An exposed phenylalanine wants a greasy neighbour, a charged side chain wants water or an opposite charge, and the edge of a strand wants backbone hydrogen bonds. This site on NudC domain-containing protein 2 presents all three demands close together, beside a glycine-rich loop. An 86-residue minibinder has to meet them with one small fold.

The target sequence: MSAPVEERSGVVPCGTPWGQWYQTLEEVFIEVQVPPGTRAQDIRCDLQSRHVALAVGGREILKGKLFDSTIADEGTWTLEDRKMVRIVLTKTKRDAANCWTSLLESEYTADPWVQDQMQRKLTLERFQKENPGFDFSGAEISGNYTKGGPDFSNLEK

The starting binder: SEKSEEEIKEEILELFRKNKEKILELGKELLEQAKRNGYEDGRVIKFMQGGKIVWIFIIPKSAKNYPKVSDLPFYAKDFIVKIYVQ

A model of the two together, with the target as the first chain:
Amino acid sequence: MSAPVEERSGVVPCGTPWGQWYQTLEEVFIEVQVPPGTRAQDIRCDLQSRHVALAVGGREILKGKLFDSTIADEGTWTLEDRKMVRIVLTKTKRDAANCWTSLLESEYTADPWVQDQMQRKLTLERFQKENPGFDFSGAEISGNYTKGGPDFSNLEK
Amino acid sequence: SEKSEEEIKEEILELFRKNKEKILELGKELLEQAKRNGYEDGRVIKFMQGGKIVWIFIIPKSAKNYPKVSDLPFYAKDFIVKIYVQ
Repeated sequence: MSAPVEERSGVVPCGTPWGQWYQTLEEVFIEVQVPPGTRAQDIRCDLQSRHVALAVGGREILKGKLFDSTIADEGTWTLEDRKMVRIVLTKTKRDAANCWTSLLESEYTADPWVQDQMQRKLTLERFQKENPGFDFSGAEISGNYTKGGPDFSNLEK
Repeated sequence: SEKSEEEIKEEILELFRKNKEKILELGKELLEQAKRNGYEDGRVIKFMQGGKIVWIFIIPKSAKNYPKVSDLPFYAKDFIVKIYVQ
């Protein structure tokens, strides 16, 4: 399972066997694909400050200690489009230096390329908040000069 | 009532002029993050500002190859801003 190449909505997803997770400065999003016809009563979701557990139809999908703490009272989940569970967690530490590199302490870890993209995106988000005259909401970041200069293939329009 | 192409371009340039030091600090931060993740090279940011496509080229002085305007497709060159970071 691979992350989307195109970044149109301002997120950099980390792919997992069950879906993906991604983050902003303030929130972590967990998106889990479920069988068509899944109903909310089939879902058990436990959201605590440093812990998440999700089961669908009695099958454990995801369970463990989060990478960093969240505000338990602000955690939510929804069943969207009848085929995806979306969990939204609110970070307690909300600056670009607190980019999550994995969803759980030792699981669903972004590889170095995805970690770099996530960090870049959080830095742009902070910059935009501090400098609202810029519109970085749909910004794309590319380029790596390592032994070849930047990749210009994404500059076509 | 409706802004000309030149008026929009000047507004974008003025935005960069007024925020020159902040843009430089952003470039330094992005390059530092890249180094921590094992990437030693520059970055290109493409975004939409005022209905125009803007590219920010963040170029470390150590780069062997610099992006040149002549290397880009003609239609991709609404605005290119280059930031050289020591």

All structures and outcomes here are computed predictions, not laboratory measurements.

The binder starts with its first helix against the target's helical stretch and its first strand paired with the target's E140 to S142. Each candidate is built from the reference, the leading design at that moment, and compared with it. Mutations are always in the binder, and every residue numbered above 100 belongs to the target.

## Candidate 1: positions 15 and 42

We begin with L to A at position 15 and G to H at position 42. In the binder's first helix, L15 rests on the target's G133 and F134, while G42, in a loop, just brushes G143, N144 and Y145.

The candidate ranks far worse, with no dependable binding pose. Alanine may leave F134 less covered, or histidine may crowd a turn suited to glycine.

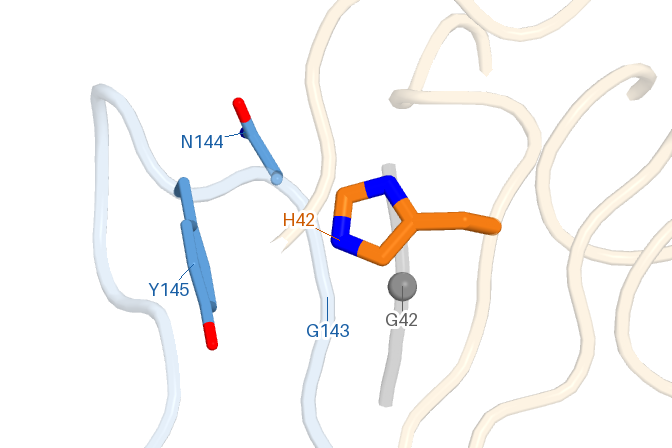
G to H at position 42 near the target's G143, N144 and Y145, with the old side chain gray, the new one orange and target residues blue. Only one of the repeated predictions is pictured each time, with dashes for its possible hydrogen bonds; only those that persist from model to model count as bonds in the text.

## Candidate 2: positions 19 and 29

Both mutations lie in the first helix: N to Q at position 19 and E to M at position 29. N19 touches the target's F134, and E29 lies against T123 while forming a salt bridge with R126.

This pair ranks far worse, and its placement on the target is uncertain. Methionine cannot pair with arginine's charge, which makes the salt bridge a suspect, though the longer amide at 19 could contribute.

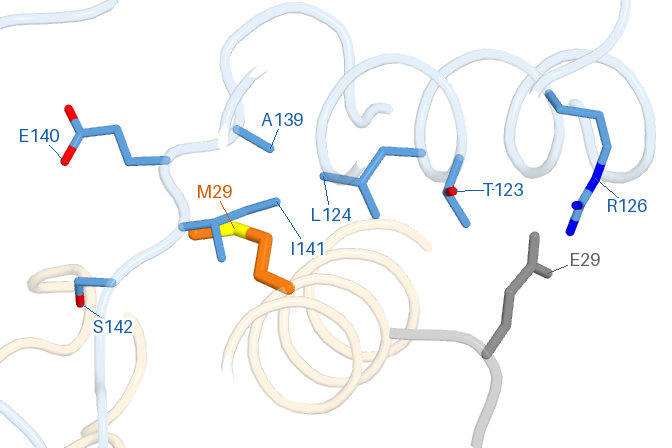
E to M at position 29, overlaid on the reference pose near the target's T123, L124 and R126.

## Candidate 3: positions 15 and 29

Next come L to F at position 15 and E to N at position 29, replacing the leucine on the target's G133 and F134 and the glutamate paired with R126.

The design ranks far worse and finds no reliable pose. Asparagine is polar but short and neutral, so polarity alone may not suffice at 29. The bulky ring at 15 is another possible cause.

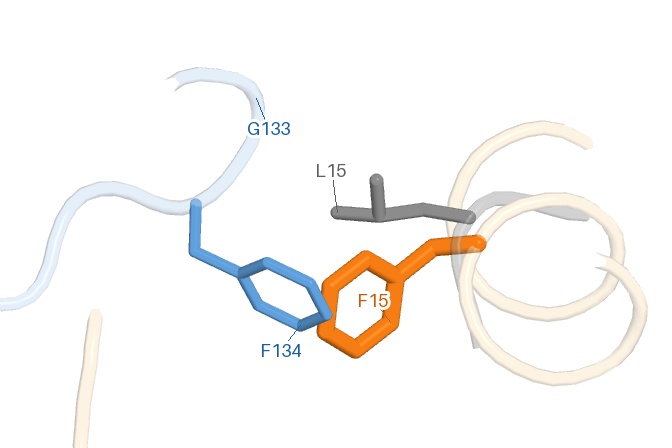
L to F at position 15, overlaid on the reference pose beside the target's G133 and F134.

## Candidate 4: positions 15 and 40

This candidate has L to E at position 15 and E to K at position 40. L15 covers part of the target's F134, whereas the loop residue E40 has no lasting contact.

It ranks far worse, without a trustworthy pose. A carboxylate is plausibly a poor neighbour for a phenyl ring and a backbone carbonyl, although reversing the charge at 40 might matter indirectly.

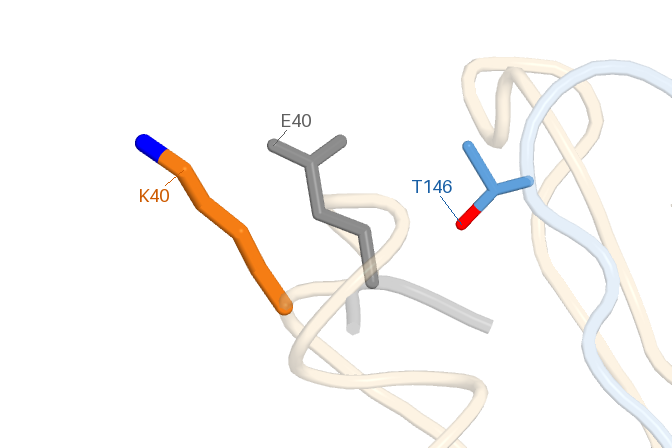
E to K at position 40, overlaid on the reference pose near the target's T146.

## Candidate 5: positions 16 and 57

Two rings gain a hydroxyl through F to Y at position 16 and F to Y at position 57. F16, in the first helix, meets the target's F134, and F57, in the second strand, meets F152.

The ranking is about the same, so the reference stays. Each tyrosine keeps its partner, though the pose shifts and the binder's F47 loses touch with F134. Retaining the rings apparently preserves enough packing.

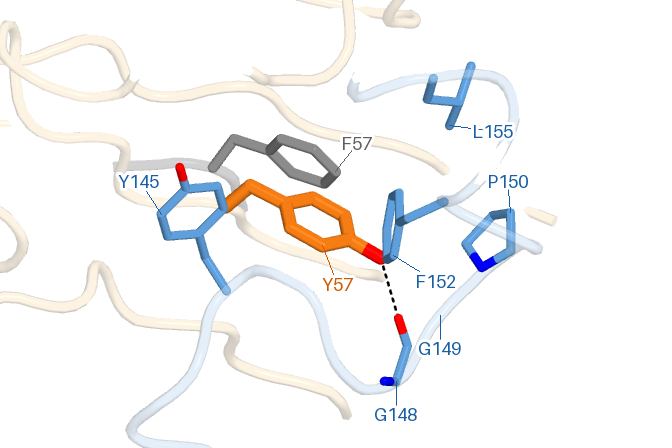
F to Y at position 57, with the target's Y145, P150, F152 and L155.

## Candidate 6: positions 37 and 52

Here we have N to M at position 37 and K to L at position 52. N37, late in the first helix, hydrogen-bonds to the target's D116. K52, in the second strand, has no regular partner.

The candidate ranks about level with the reference and is not kept. M37 lies against P112 and D116, and L52 stays out of contact. The binder's L30 trades R120 for I141, and Y39 leaves W113. New packing may offset the lost hydrogen bond.

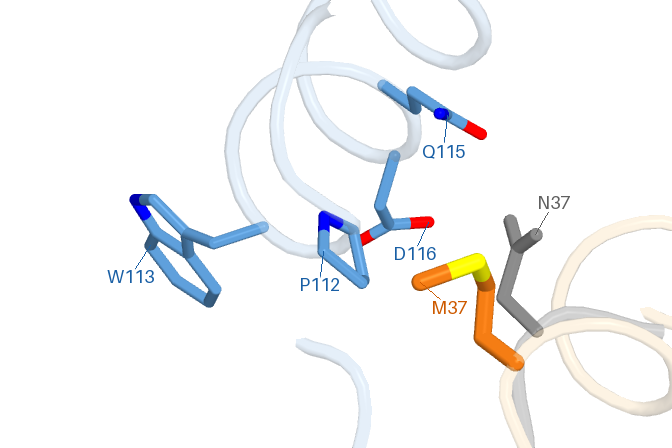
N to M at position 37, with the target's P112, W113, Q115 and D116.

## Candidate 7: positions 29 and 37

The mutations are E to K at position 29 and N to S at position 37. The original residues bond to the target's R126 and D116, respectively.

The result ranks far worse, and no pose can be trusted. Lysine would put a positive charge beside R126, and serine may be too short for D116. Every replacement of E29 has fared badly, though always alongside another mutation.

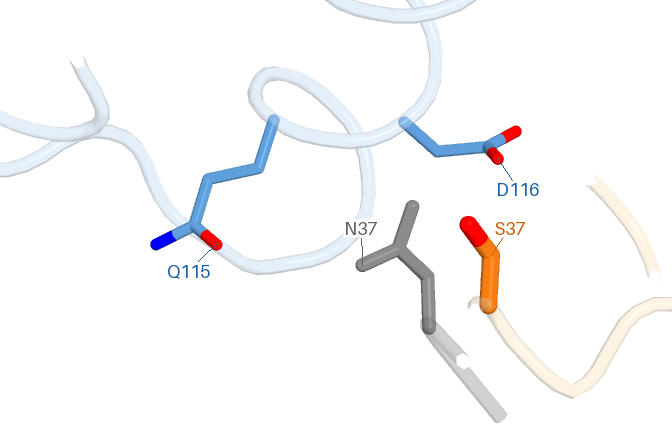
N to S at position 37, overlaid on the reference pose near the target's Q115 and D116.

## Candidate 8: positions 15 and 41

Now L to Q at position 15 joins D to A at position 41. L15 sits on the target's G133 and F134. The loop residue D41 lies along N144 to T146, hydrogen-bonding to the backbone of Y145 and T146.

The ranking hardly moves, and the reference stands. Q15 keeps both neighbours and adds a hydrogen bond to the G133 backbone, while A41 retains only a contact with Y145. Either D41's bonds matter little or the new one compensates. Unlike glutamate, glutamine is neutral and can donate to a carbonyl, which may explain why it is tolerated.

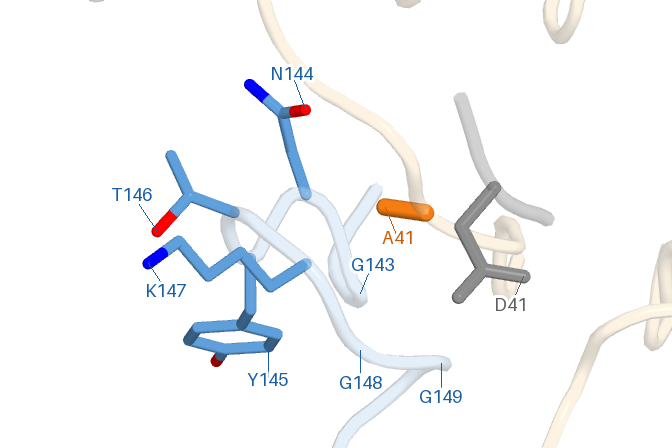
D to A at position 41, beside the target's loop from G143 to G149.

## Candidate 9: positions 43 and 44

Neighbours in the first strand change together: R to L at position 43 and V to Q at position 44. R43 forms a salt bridge with the target's D116 but also presses against the positive R120. V44 pairs with S142 through the backbone.

This candidate ranks better and becomes the reference. L43 only grazes R120, S142 and G143. Q44 keeps the backbone pairing, adds another hydrogen bond to S142 and reaches P150, while the binder's V69 picks up E156. Relief of charge repulsion may outweigh the lost salt bridge, but glutamine's contacts could equally account for the gain.

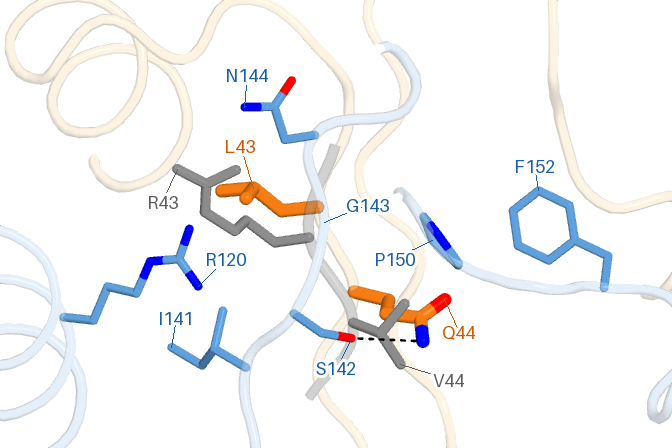
R to L at position 43 and V to Q at position 44, with the target's R120, S142, G143 and P150.

## Candidate 10: positions 67 and 69

A later binder loop receives P to I at position 67 and V to I at position 69. P67 touches the target's F152, and V69 touches L155 and E156.

The design ranks much like the reference, which stays. I67 reaches both F152 and L155, but I69 loses steady contact. The hydrophobic coverage seems to move without improving.

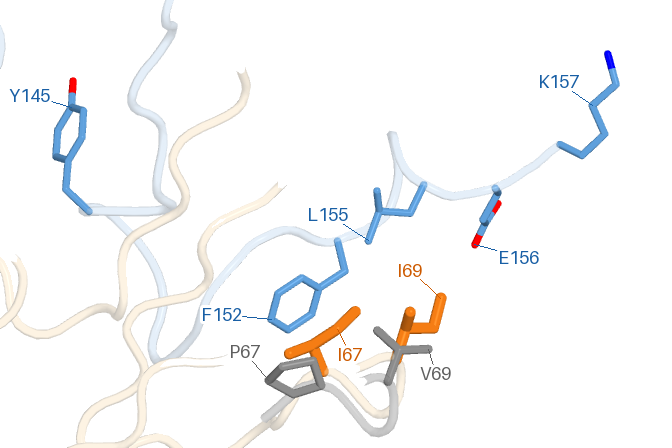
P to I at position 67 and V to I at position 69, with the target's F152, L155 and E156.

## Candidate 11: positions 42 and 66

This time it is G to D at position 42 and Y to N at position 66. In the reference, G42 makes a backbone hydrogen bond with the target's N144, and Y66 skims F152.

The pair ranks far worse, with no convincing pose. As with histidine earlier, a side chain at 42 may disturb a close backbone approach. Losing the ring at 66 could also unsettle the binder.

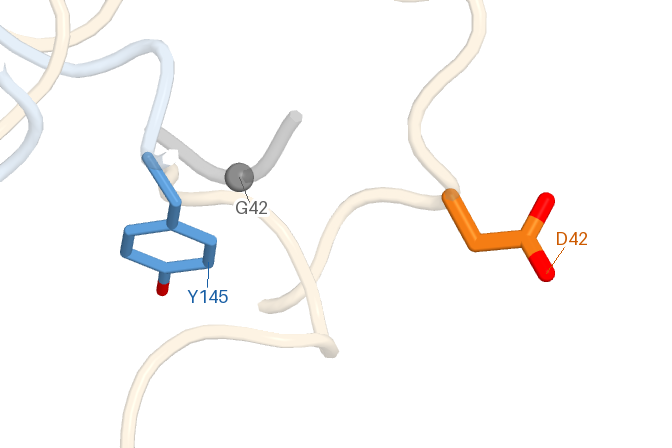
G to D at position 42, overlaid on the reference pose near the target's Y145.

## Candidate 12: positions 37 and 55

We turn to N to R at position 37 and W to Y at position 55. N37 hydrogen-bonds to the target's D116, and W55, in the second strand, leans on L155.

The candidate ranks better, and both mutations are carried forward. R37 hydrogen-bonds to Q115 and lies against D116 and Y145, while Y55 keeps L155. The binder's Y39 moves from D116 toward G143, G148 and G149, and D41 lets go of N144 and T146. Arginine's reach may help link the target's helix and loop, although the smaller ring at 55 could share the credit.

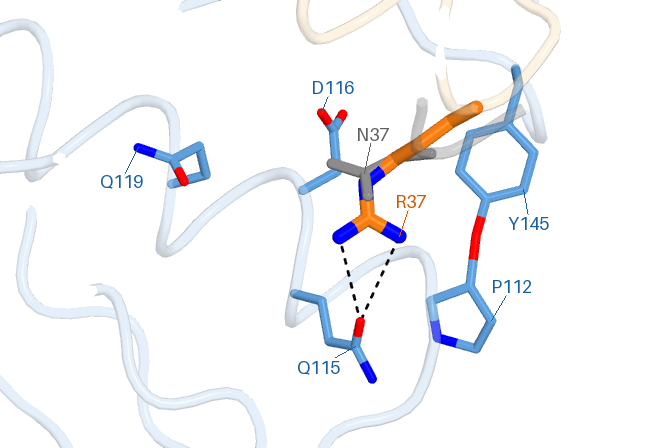
N to R at position 37, with the target's Q115, D116 and Y145.

## Candidate 13: positions 16 and 47

F to Y at position 16 returns, now with F to R at position 47. F16 contacts the target's F134, and F47, in the first strand, nestles against F136 and A139.

This combination ranks far worse and cannot be placed reliably. Since Y16 was tolerated in candidate 5, the likelier cause is R47, which would bring a charge into a hydrophobic patch.

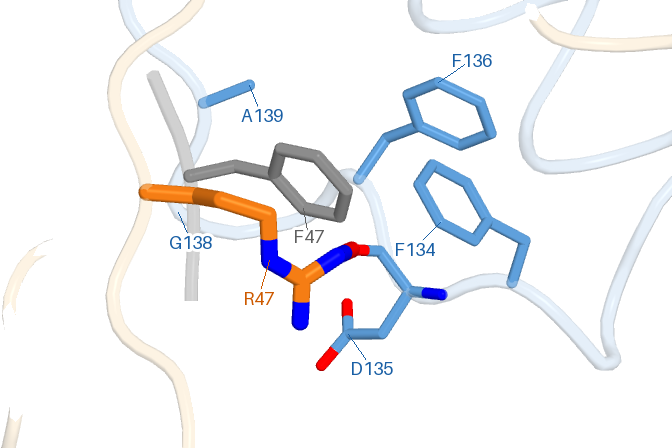
F to R at position 47, with the target's F134, F136 and A139.

## Candidate 14: positions 15 and 67

The next pair is L to M at position 15 and P to Q at position 67. The old residues rest on the target's F134 and F152, respectively.

It ranks worse. M15 still meets F134, but Q67 has no stable contact, and the binder's R37 and Y39 lose part of their hold on the target's loop. With isoleucine tolerated earlier, position 67 seems to prefer a nonpolar group, though M15 is not cleared.

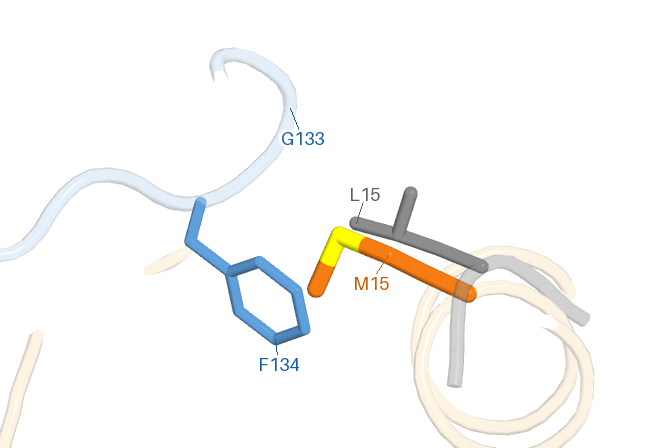
L to M at position 15, beside the target's G133 and F134.

## Candidate 15: positions 23 and 37

The first helix takes I to D at position 23 and R to S at position 37. I23 touches both F127 and F134 of the target, while R37 spans Q115, D116 and Y145.

The design ranks far worse, its pose unresolved. Burying aspartate between phenyl rings should be costly, and serine lacks arginine's reach. Either could be responsible.

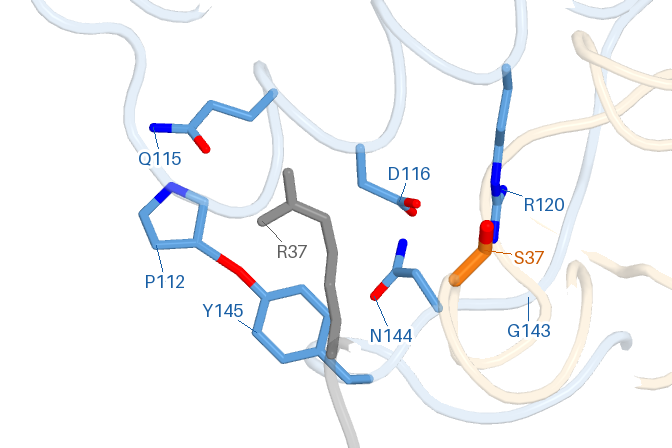
R to S at position 37, overlaid on the reference pose near the target's Q115, D116 and Y145.

## Candidate 16: positions 49 and 65

Here Q to M at position 49 comes with N to D at position 65. Q49, in the first strand, hydrogen-bonds to the target's backbone at G133 and D135. The loop residue N65 touches F152.

The candidate ranks worse. M49 settles against F134 without those hydrogen bonds, and D65 stays on F152. Packing may be a poor substitute for satisfying backbone groups, and the new charge beside F152 may add a cost.

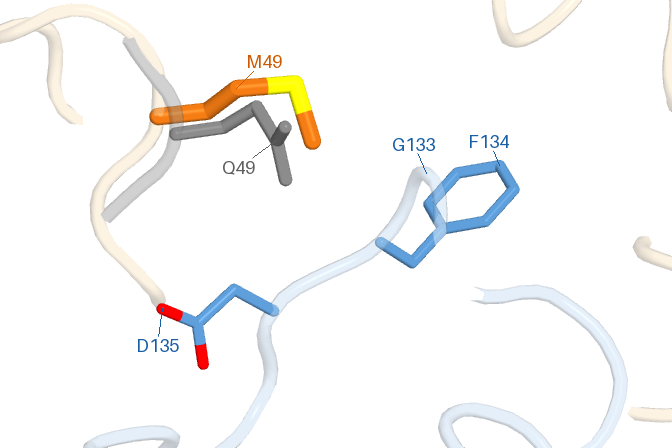
Q to M at position 49, with the target's G133, F134 and D135.

## Candidate 17: positions 43 and 44

The mutations are L to I at position 43 and Q to D at position 44. In the current reference, L43 contacts the target's G143, and Q44 pairs with the S142 backbone and lies on P150.

This version ranks worse. I43 makes only glancing contacts. D44 keeps the pairing and adds a hydrogen bond to S142, but misses P150. Around the target's Y145, the binder's D41 gains contacts while R37 and Y39 lose theirs. Shape and reach may count for more here than an extra hydrogen bond.

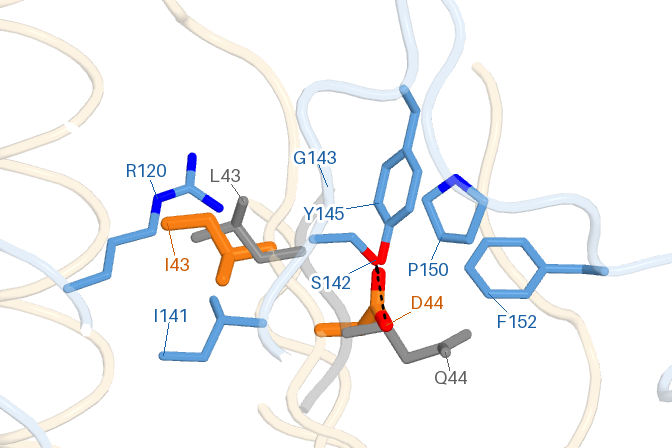
L to I at position 43 and Q to D at position 44, with the target's S142, G143, Y145 and P150.

## Candidate 18: positions 33 and 48

Q to L at position 33 is paired with M to P at position 48. Q33, in the first helix, lies against the target's Q119 and hydrogen-bonds to T123. M48, in the first strand, scarcely reaches D135.

The pair ranks worse. L33 keeps Q119 but cannot bond to T123, and P48 touches G138. The binder's L15 regains G133, while R37 and Y39 lose packing against Q115 and G149, respectively. The missing hydrogen bond may be the cause, or proline may distort the strand.

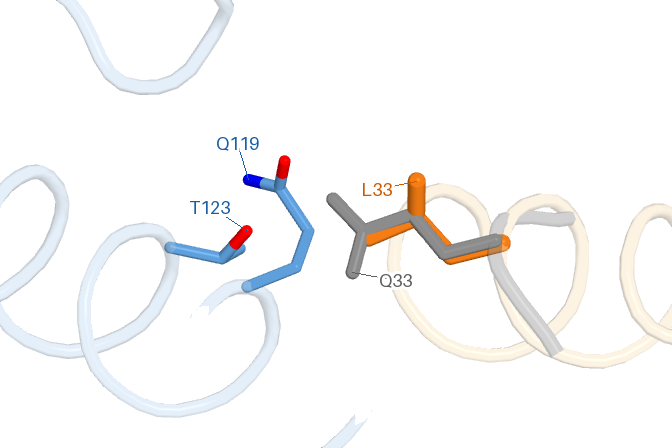
Q to L at position 33, with the target's Q119 and T123.

## What this target wants

The best design is candidate 12, which ranks far better than the start and has a confidently predicted interface. It carries N to R at position 37, R to L at position 43, V to Q at position 44 and W to Y at position 55.

Its sequence: SEKSEEEIKEEILELFRKNKEKILELGKELLEQAKRRGYEDGLQIKFMQGGKIVYIFIIPKSAKNYPKVSDLPFYAKDFIVKIYVQ

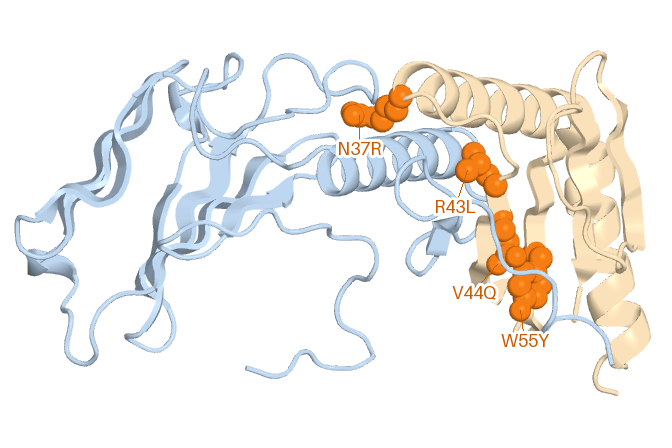
The final complex, with the target pale blue, the binder pale orange and side chains that differ from the start as orange spheres.

Because mutations came in pairs, preferences at single positions remain inferences. The predictions favor a hydrophobic core: binder L15, F16, I23, L26 and F47 over the target's F127, F134 and F136, with L30 and I45 on I141. Aromatics at 55 and 57 and a nonpolar residue at 67 cover F152 and L155.

Around that core, they favor well-matched polar groups: glutamate at 29 for R126, glutamine at 33 for T123, and glutamine at 49 for the G133 and D135 backbone. Binder positions 44 and 46 pair with the target's strand. A long arginine at 37, glycine at 42, leucine at 43 and glutamine at 44 suit the region where Y39 meets the glycine-rich loop.

The predictions argue against charges at binder positions 15, 23 and 47, a side chain at 42, serine at 37 and giving up the acid at 29. They also suggest caution with a positive charge at 43, where a salt bridge to the target's D116 comes with R120 close by.